# Antibody designs against a helical domain of the kinase At5g41260

An aspartate near the end of a helix sat among the acidic, polar and hydrophobic side chains of this binding site. The target was a segment of the probable serine/threonine-protein kinase At5g41260 from Rosaceae, and the binder was an antibody Fv.

Target sequence: MWTDQMQETLDSKKKGDSAFKHKDFRTTIECYSQFIDVGTMVSPTIFARRGLSYLMNGMPQEALNDATQAQVISPTWHIASYLQAAALSALGNGQ

Starting design: VH: QVQLQESGPGLVKPSQTLSLTCTVSGYSITSSHLYNWIRQHPGKGLEWIGYISYSGSTNYNPSLKSRVTISRDTSKNQFSLKLSSVTAADTAVYYCARRYSSDIYWGQGTLVTVSS VL: DVVMTQSPLSLPVTLGQPASISCRSSQSFLHGNGILLLEWFQQRPGQSPRLLIYGLINRASGVPDRFSGSGSGTDFTLKISRVEAEDVGVYYCYQRSPGTFTFGQGTKLEIK

The predicted pose of the binder on its target:
């Protein structure tokens, strides 16, 4: 049974996935933020992809926060660990 | 800079409809985010009323759903709350708030008193 | 519907000492899905609320690292490692589980 929130969540994910595939990181961040804010679903992939998009947009603290979220959901997921390391490197090296 | 400002009557009689408008400046309400109404009862805590999203989708607190309508006027960059059949229990400070990920911008709040 | 229950409701703390506020949900977040939607808000006297912690553990922008969030299942905690005078106010837990957003009743933190 679909609700309006579930439909909006799926629409946001669909738009975000397309934007991410085309390396439109600003649009990716916007669409995935809507997915997360509605809150009907939780996905480690969405956090990781928004995190990468933040990093590509020069926002390493936001990327670190999303990598952390992805690790909380999936502690052994290598992509989340890699993103966390990349974000920390950008922050800790005096960016 | 994004700003939110509540407006509407501060006094509403029982059984009438409470109507408030939030004017958003510095950002288009159709671009992204959730646009929330939240109230704070005197001497009590916060209560989420509902939101309207950037796409116009609405979501309401189930305890209030039968009495709540949230709508928007995109040409004025405003979103509004209507709460029908009010009683003294609806006396509260009413906030509008824009949610974008970890960013939340709150209005200053407006006291609405329901009294004869 | 999810009910969020905070304890204590009133918390007098000596300046410089740690503080801990508990929040319990009426529904278990058996999967990780709901845990990431647990948040903490601070409302200083005479101000609008502000977000402190989102996603259980992430500090919002400008929030000092003396604030930390933790928890699992139905039990969540906000900790302040060393209370400062500016920390006076009311703290709310907030959950955004599917479809419904719910505040706890609030915990008033005061300097004794």
């Amino acid at each position: 049974m679909w609700t309006d929130q579930m439909q909006e969540t799926l629409d946001s994910k669909k738009k975000g996935d397309s934007a991410f595939k085309h390396k439109d990181f600003r649009t990716t961040i916007e669409c995935y933020s809507q997915f997360i804010d509605v809150g009907t679903m939780v996905s480690p992939t969405i956090f990781a992809r928004r995190g990468l998009s933040y990093l590509m947009n020069g926002m390493p603290q936001e990327a670190l926060n999303d990598a952390t979220q992805a690790q909380v959901i999936s502690p052994t997921w290598h992509i989340a660990s890699y993103l966390q390391a990349a974000a920390l490197s950008a922050l800790g090296n005096g960016q | 800079q994004v700003q939110l400002q509540e407006s509407g009557p501060g006094l509403v009689k029982p059984s009438q409809t409470l109507s408030l408008t939030c004017t958003v400046s510095g950002y288009s309400i159709t671009s992204s985010h959730l646009y929330n109404w939240i109230r704070q009862h005197p001497g009590k805590g916060l209560e989420w009323i509902g939101y309207i999203s950037y796409s116009g989708s609405t979501n309401y607190n189930p305890s209030l759903k039968s009495r709540v309508t949230i709508s928007r006027d995109t040409s004025k960059n405003q979103f509004s709350l209507k709460l029908s059949s009010v009683t003294a229990a609806d006396t509260a400070v009413y906030y509008c708030a824009r949610r974008y990920s970890s960013d939340i911008y709150w209005g200053q709040g407006t006291l609405v008193t329901v009294s004869s | 519907d999810v009910v969020m229950t905070q304890s204590p409701l009133s918390l007098p703390v000596t300046l410089g000492q740690p503080a801990s506020i508990s929040c319990r949900s009426s529904q278990s977040f058996l999967h990780g899905n709901g845990i990431l939607l647990l948040e903490w808000f601070q409302q200083r006297p005479g101000q609008s609320p502000r977000l402190l912690i989102y996603g259980l553990i992430n500090r919002a922008s400008g929030v000092p690292d003396r604030f930390s969030g933790s928890g699992s299942g139905t039990d969540f905690t906000l900790k302040i490692s060393r209370v400062e005078a500016e920390d006076v106010g009311v703290y709310y837990c907030y959950q955004r589980s599917p479809g419904t957003f719910t505040f706890g009743q609030g915990t008033k933190l005061e300097i004794k």

All structures and binding changes here were predicted by a computational model, not observed. Numbering runs sequentially along each chain. Antibody residues are marked heavy or light, and unmarked residues belong to the target.

At the start, the serines of CDR-H2 hydrogen-bonded to E8, while heavy S101 and light R96 both bonded to the aspartate, D37. CDR-L1 and CDR-L2 lay along the helical stretch from N65 to I73.

## 1. Light R96H

Light R96H, in CDR-L3, was computed to be unfavorable. The arginine had hydrogen-bonded to the backbone of D37, whereas histidine only grazed that residue, probably for lack of reach. The backbone bond from heavy S101 to D37 also disappeared, and the starting design was kept.

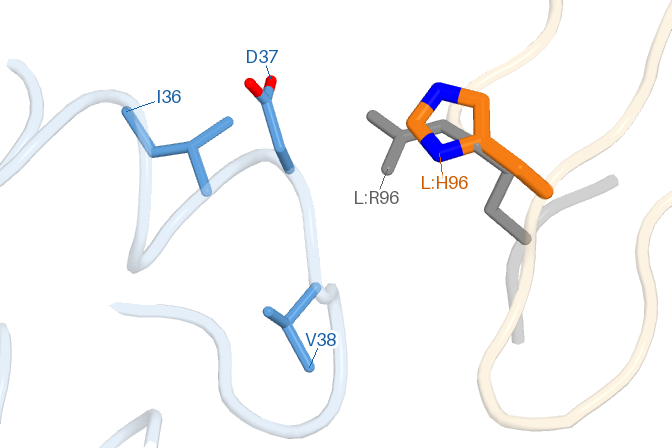
Light R96H beside target I36, D37 and V38, with the old side chain in gray, the new one in orange and target residues in blue. Throughout, dashed lines are the polar contacts of just the one model drawn; the text goes by what most predictions agree on, which may be fewer bonds.

## 2. Light L36S

With light L36S, in CDR-L1, the modelled interface improved. Leucine had rested on V72 and I73. Serine sat against F47 instead, and light I57 picked up V72. The smaller side chain may have let the neighboring loops settle more comfortably on the target. This became the best design so far.

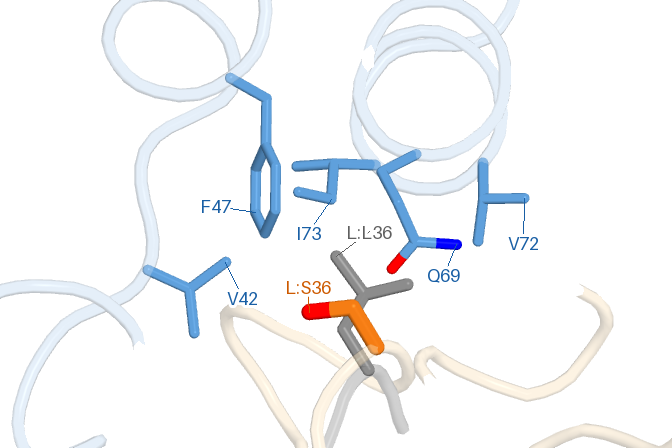
Light L36S among target F47, V72 and I73.

## 3. Light N33V

Light N33V came out about level in the prediction. This CDR-L1 asparagine had only brushed V42 and I73, and valine made a fuller hydrophobic contact with V42. Light P98 lost its contact with T40, which may have offset the gain. The replacement was not kept.

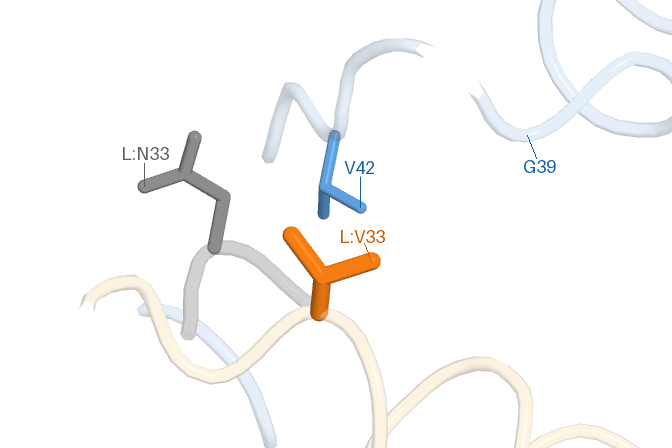
Light N33V near target G39 and V42.

## 4. Light S36L and light G99A

Light S36L with light G99A underperformed in silico and was dropped. The restored leucine traded F47 for V42 and I73. In CDR-L3, the glycine's backbone hydrogen bond to Q5 vanished, and alanine found no lasting contact. Design 2 suggested that leucine carried some of the cost, but alanine's share remained unknown.

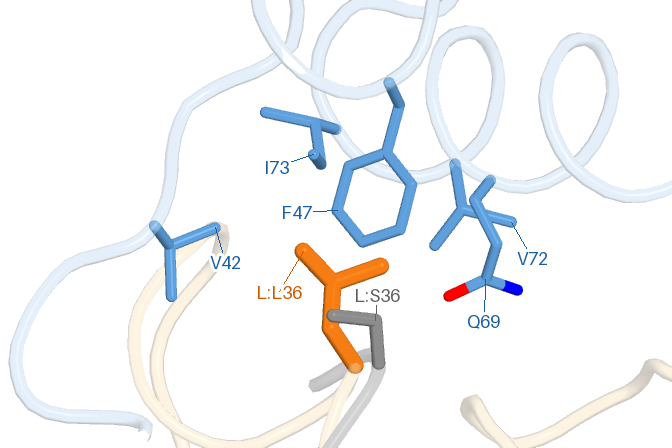
Light S36L with target V42, F47 and I73.

## 5. Heavy R99E and heavy Y100F

The CDR-H3 pair heavy R99E and heavy Y100F came out far behind in the prediction. The arginine had lain against D37, with the tyrosine skimming I29, E30 and D37. Afterward the antibody could not be placed reliably on the target. Repulsion between glutamate and D37 was a plausible cause, though the replacements were not separated. Neither was kept.

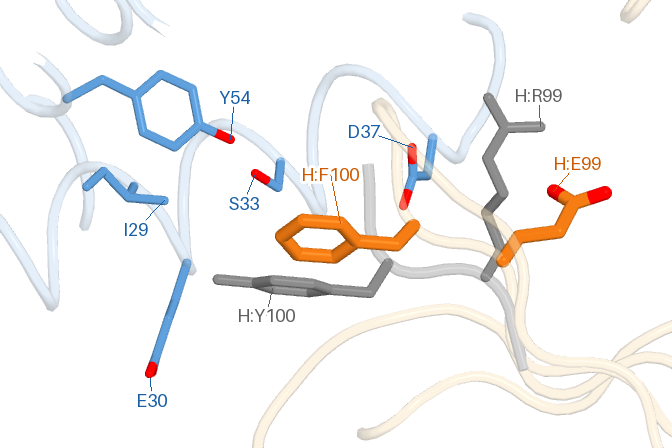
Heavy R99E and heavy Y100F near target I29, E30 and D37.

## 6. Heavy S53H and light P98Y

When heavy S53H was combined with light P98Y, the modelled interface deteriorated. The CDR-H2 serine's hydrogen bond to E8 gave way to faint contacts with E8 and V38. The CDR-L3 proline had rested on W2 and T40, but tyrosine merely grazed G39. Either larger side chain may have fitted poorly, and both were discarded.

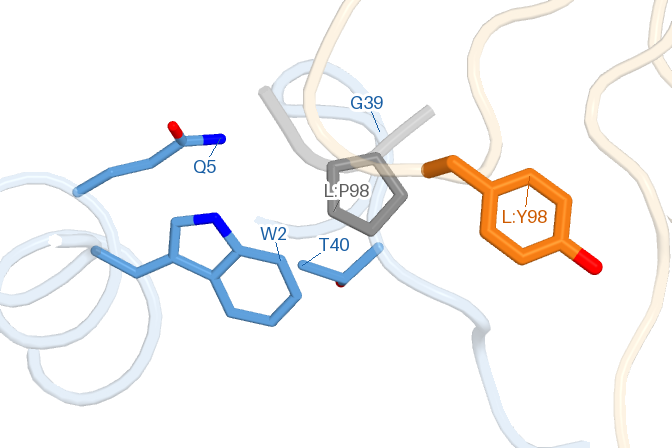
Light P98Y beside target W2, G39 and T40.

## 7. Light G55H

Light G55H was computed to be strongly unfavorable. Histidine reached F47, but the backbone hydrogen bond from this CDR-L2 position to Q69 was lost, as was the contact of light I57 with T68. A side chain here probably crowded the loop's approach to the helix, and glycine stayed.

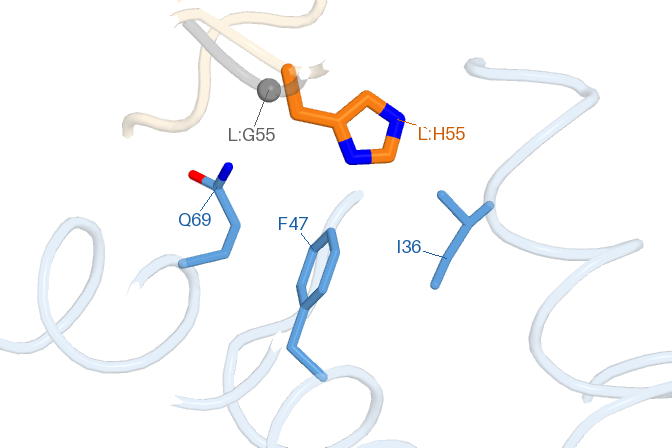
Light G55H with target I36, F47 and Q69.

## 8. Light N58V

Light N58V, also in CDR-L2, came out ahead in the prediction. Valine gave up the asparagine's hydrogen bond to the backbone of N65 but stayed against N65 and T68. Light Y54 gained packing with Q69 and light L56 with V72, although light G55 lost its bond to Q69. Broader packing apparently outweighed the lost hydrogen bonds. The replacement was carried forward with light L36S.

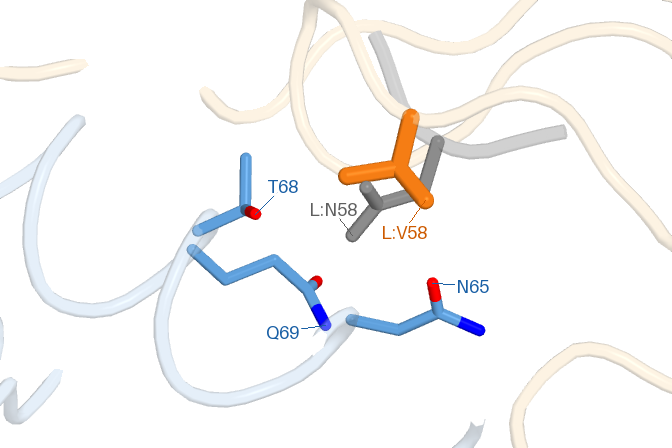
Light N58V against target N65, T68 and Q69.

## 9. Heavy S53T

Heavy S53T left the prediction essentially unchanged. Threonine preserved the serine's hydrogen bond to E8 and added some packing against it. A hydroxyl facing the carboxylate seemed to be the useful feature, with the extra methyl group adding little. Serine was retained.

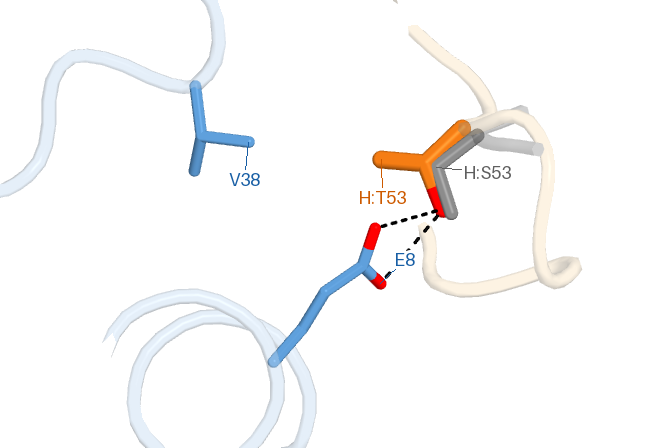
Heavy S53T beside target E8 and V38.

## 10. Light R96I

Light R96I underperformed by a wide margin in silico and was dropped. Isoleucine's side chain could not hydrogen-bond to the D37 backbone and only brushed G39. As with histidine, heavy S101 lost its own bond to D37, and new bonds to E30 did not compensate. Both results suggested that the long arginine helped position the two chains around D37.

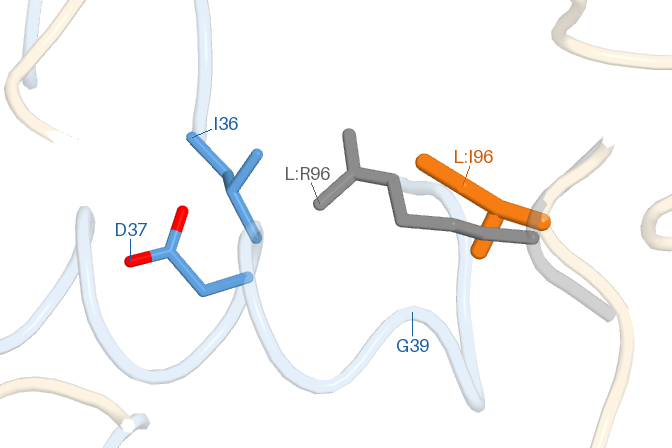
Light R96I near target I36, D37 and G39.

## 11. Heavy Y54E and light G55D

With heavy Y54E and light G55D, the modelled interface deteriorated sharply. The CDR-H2 tyrosine had hydrogen-bonded to E8 and S12 and lain against E8 and Q34, while the glycine had lightly touched Q69 and V72. No dependable arrangement of the complex emerged. Glutamate may have repelled E8, or aspartate may have crowded CDR-L2 as histidine seemed to. The pair was set aside.

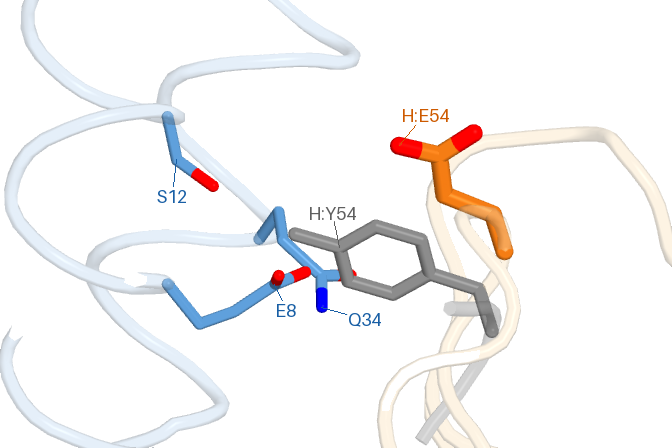
Heavy Y54E with target E8, S12 and Q34.

## 12. Heavy I104V

Heavy I104V was computed to be roughly neutral. Neither side chain made a persistent target contact from this CDR-H3 position, which probably explained why shortening it mattered so little. The best design so far was unchanged.

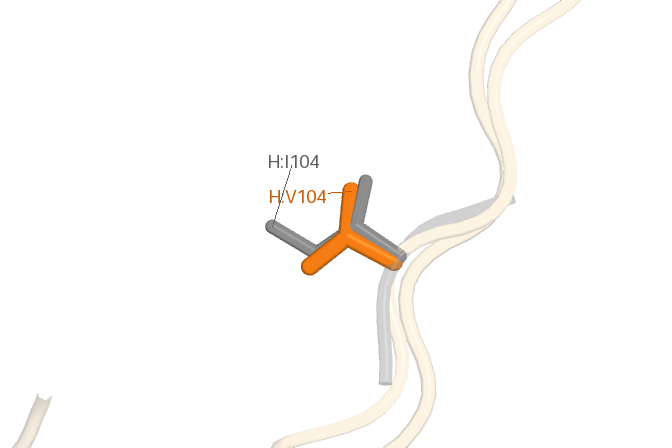
Heavy I104V, with no target residue close enough to be drawn.

## 13. Heavy Y100R

Heavy Y100R performed on a par with the best design so far in silico and was not adopted. Like tyrosine, arginine skimmed I29 and D37. It also approached E30 but formed no salt bridge, suggesting that positive charge merely near the acidic residues was not enough.

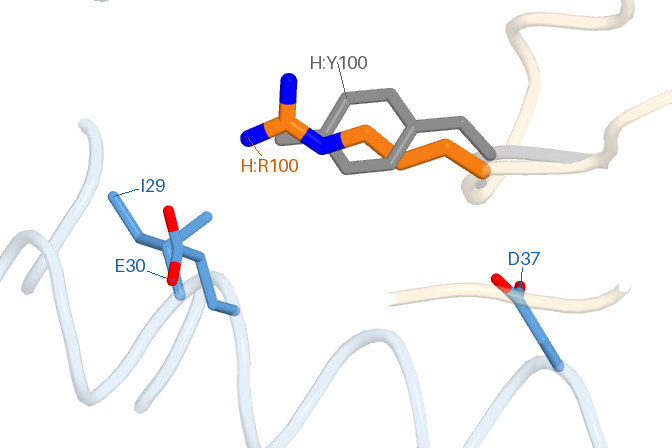
Heavy Y100R near target I29, E30 and D37.

## 14. Heavy R99D and heavy Y100I

Heavy R99D together with heavy Y100I was computed to be highly unfavorable. The original residues had made only glancing contacts around D37, yet without them the model found no convincing placement. As in design 5, an acid had replaced heavy R99 beside D37, again suggesting repulsion without isolating it. Neither replacement was kept.

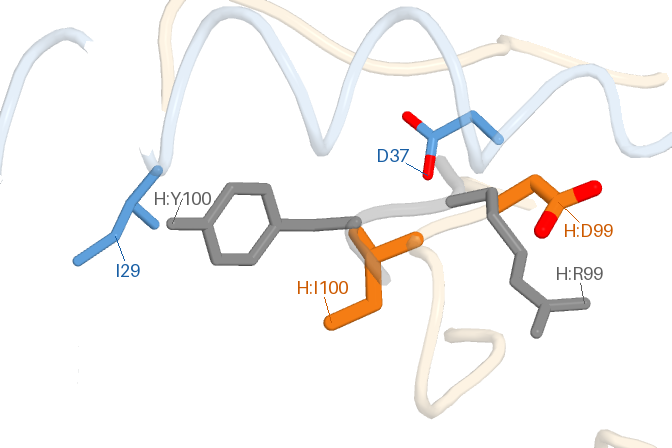
Heavy R99D and heavy Y100I beside target I29 and D37.

## 15. Heavy R99G and light F101S

The design with heavy R99G and light F101S fell far behind in the prediction and was discarded. Glycine, like arginine, was marginally in touch with D37, while serine lost the CDR-L3 phenylalanine's slight contacts with D37 and V38. Heavy S32 also lost its bond to E30. These modest changes did not readily explain so large a drop; the bulky originals may have supported the loops.

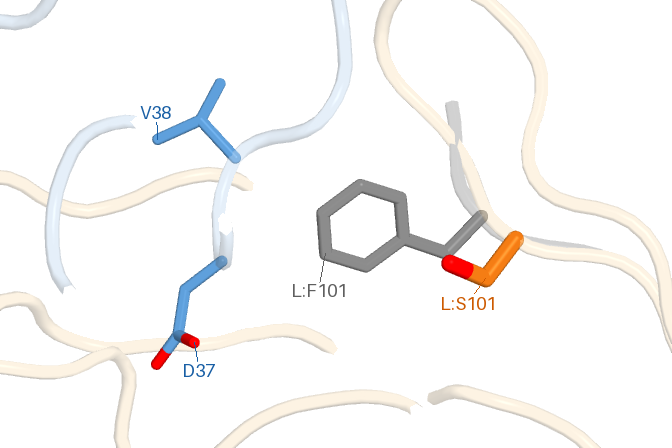
Light F101S near target D37 and V38.

## 16. Light V58M and light P98L

Light V58M with light P98L greatly underperformed in silico. Methionine kept N65 and T68 and added Q69, but light L56 came off V72 and light I57 off T68. Leucine lost the proline's contact with W2. The longer methionine may have displaced CDR-L2, or CDR-L3 may have needed proline's rigidity. Both replacements were dropped.

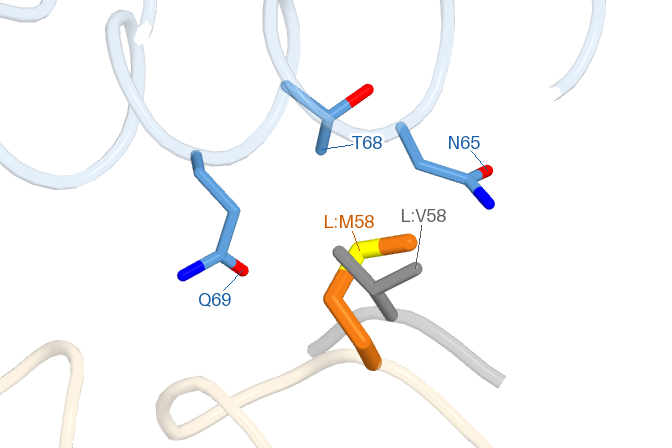
Light V58M against target N65, T68 and Q69.

## 17. Light L37D

After light L37D, the modelled interface deteriorated. This CDR-L1 leucine had rested on V42, whereas aspartate only grazed G39 and V42. A carboxylate is costly to remove from water and probably suited this nonpolar spot poorly. Leucine stayed.

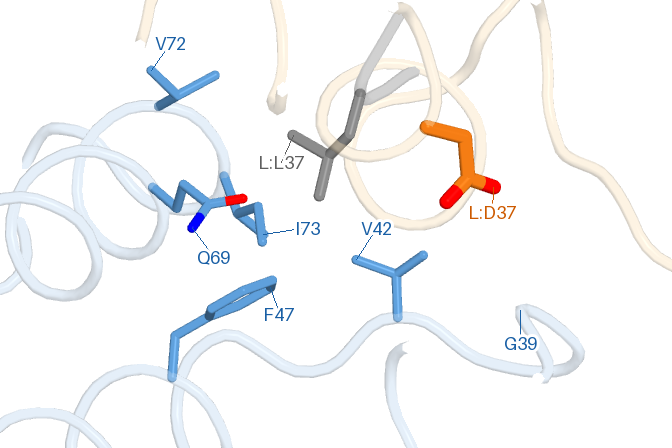
Light L37D among target G39, V42, F47 and I73.

## 18. Heavy I29D and heavy S101R

Heavy I29D with heavy S101R outperformed the best design so far in silico. In CDR-H3, arginine kept the backbone hydrogen bond to D37 and exchanged the serine's bond to R50 for a salt bridge with E30. Heavy S102 also gained a backbone bond to D37. Heavy position 29, in CDR-H1, had no lasting target contact before or after. The arginine was therefore the likelier contributor, though it was not tested alone. Both replacements were kept.

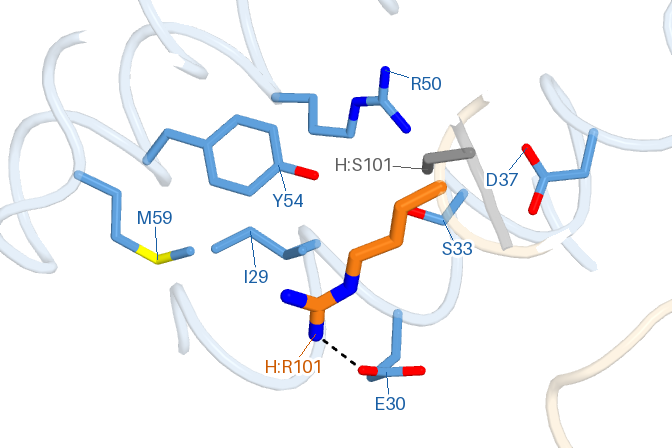
Heavy S101R with target E30, D37 and R50.

## The best design overall

Design 18 was the best overall, carrying light L36S, light N58V, heavy I29D and heavy S101R. It came out far ahead of the start in the prediction, and its interface was modelled with confidence.

Final design: VH: QVQLQESGPGLVKPSQTLSLTCTVSGYSDTSSHLYNWIRQHPGKGLEWIGYISYSGSTNYNPSLKSRVTISRDTSKNQFSLKLSSVTAADTAVYYCARRYRSDIYWGQGTLVTVSS VL: DVVMTQSPLSLPVTLGQPASISCRSSQSFLHGNGISLLEWFQQRPGQSPRLLIYGLIVRASGVPDRFSGSGSGTDFTLKISRVEAEDVGVYYCYQRSPGTFTFGQGTKLEIK

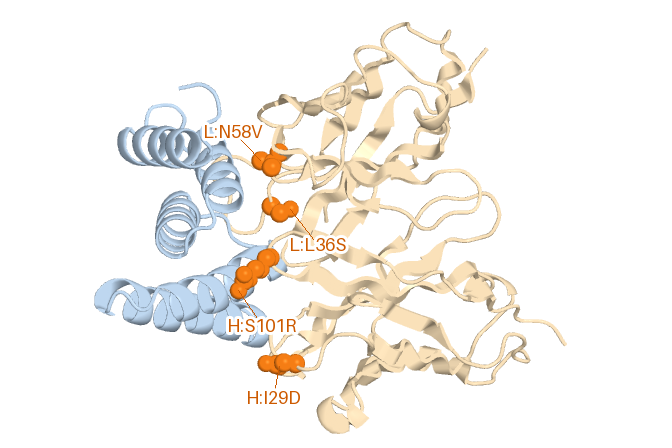
The whole final complex, with the target in pale blue, the binder in pale orange and the side chains that differ from the start as orange spheres.

## What this target wants from a binder

Around D37 and E30, the predictions favored well-placed arginines: light R96 reaching the D37 backbone, and probably heavy R101 pairing with E30 and heavy R99 lying beside D37. Light R96 had the clearest support, since it was replaced on its own. At E8, the favored designs offered hydroxyl groups from heavy S53, heavy Y54, heavy S55 and heavy S57, with threonine tolerated at heavy 53.

Across V42, F47 and the stretch from N65 to I73, the predictions favored a close fit: small residues at light 36 and light 55, leucine at light 37 and compact, nonpolar valine at light 58.

They disfavored shortening light R96, adding bulk at light G55 and putting an acid at light 37. Paired replacements also argued, less directly, against acids at heavy 54 or heavy 99 and against losing light P98 or light F101.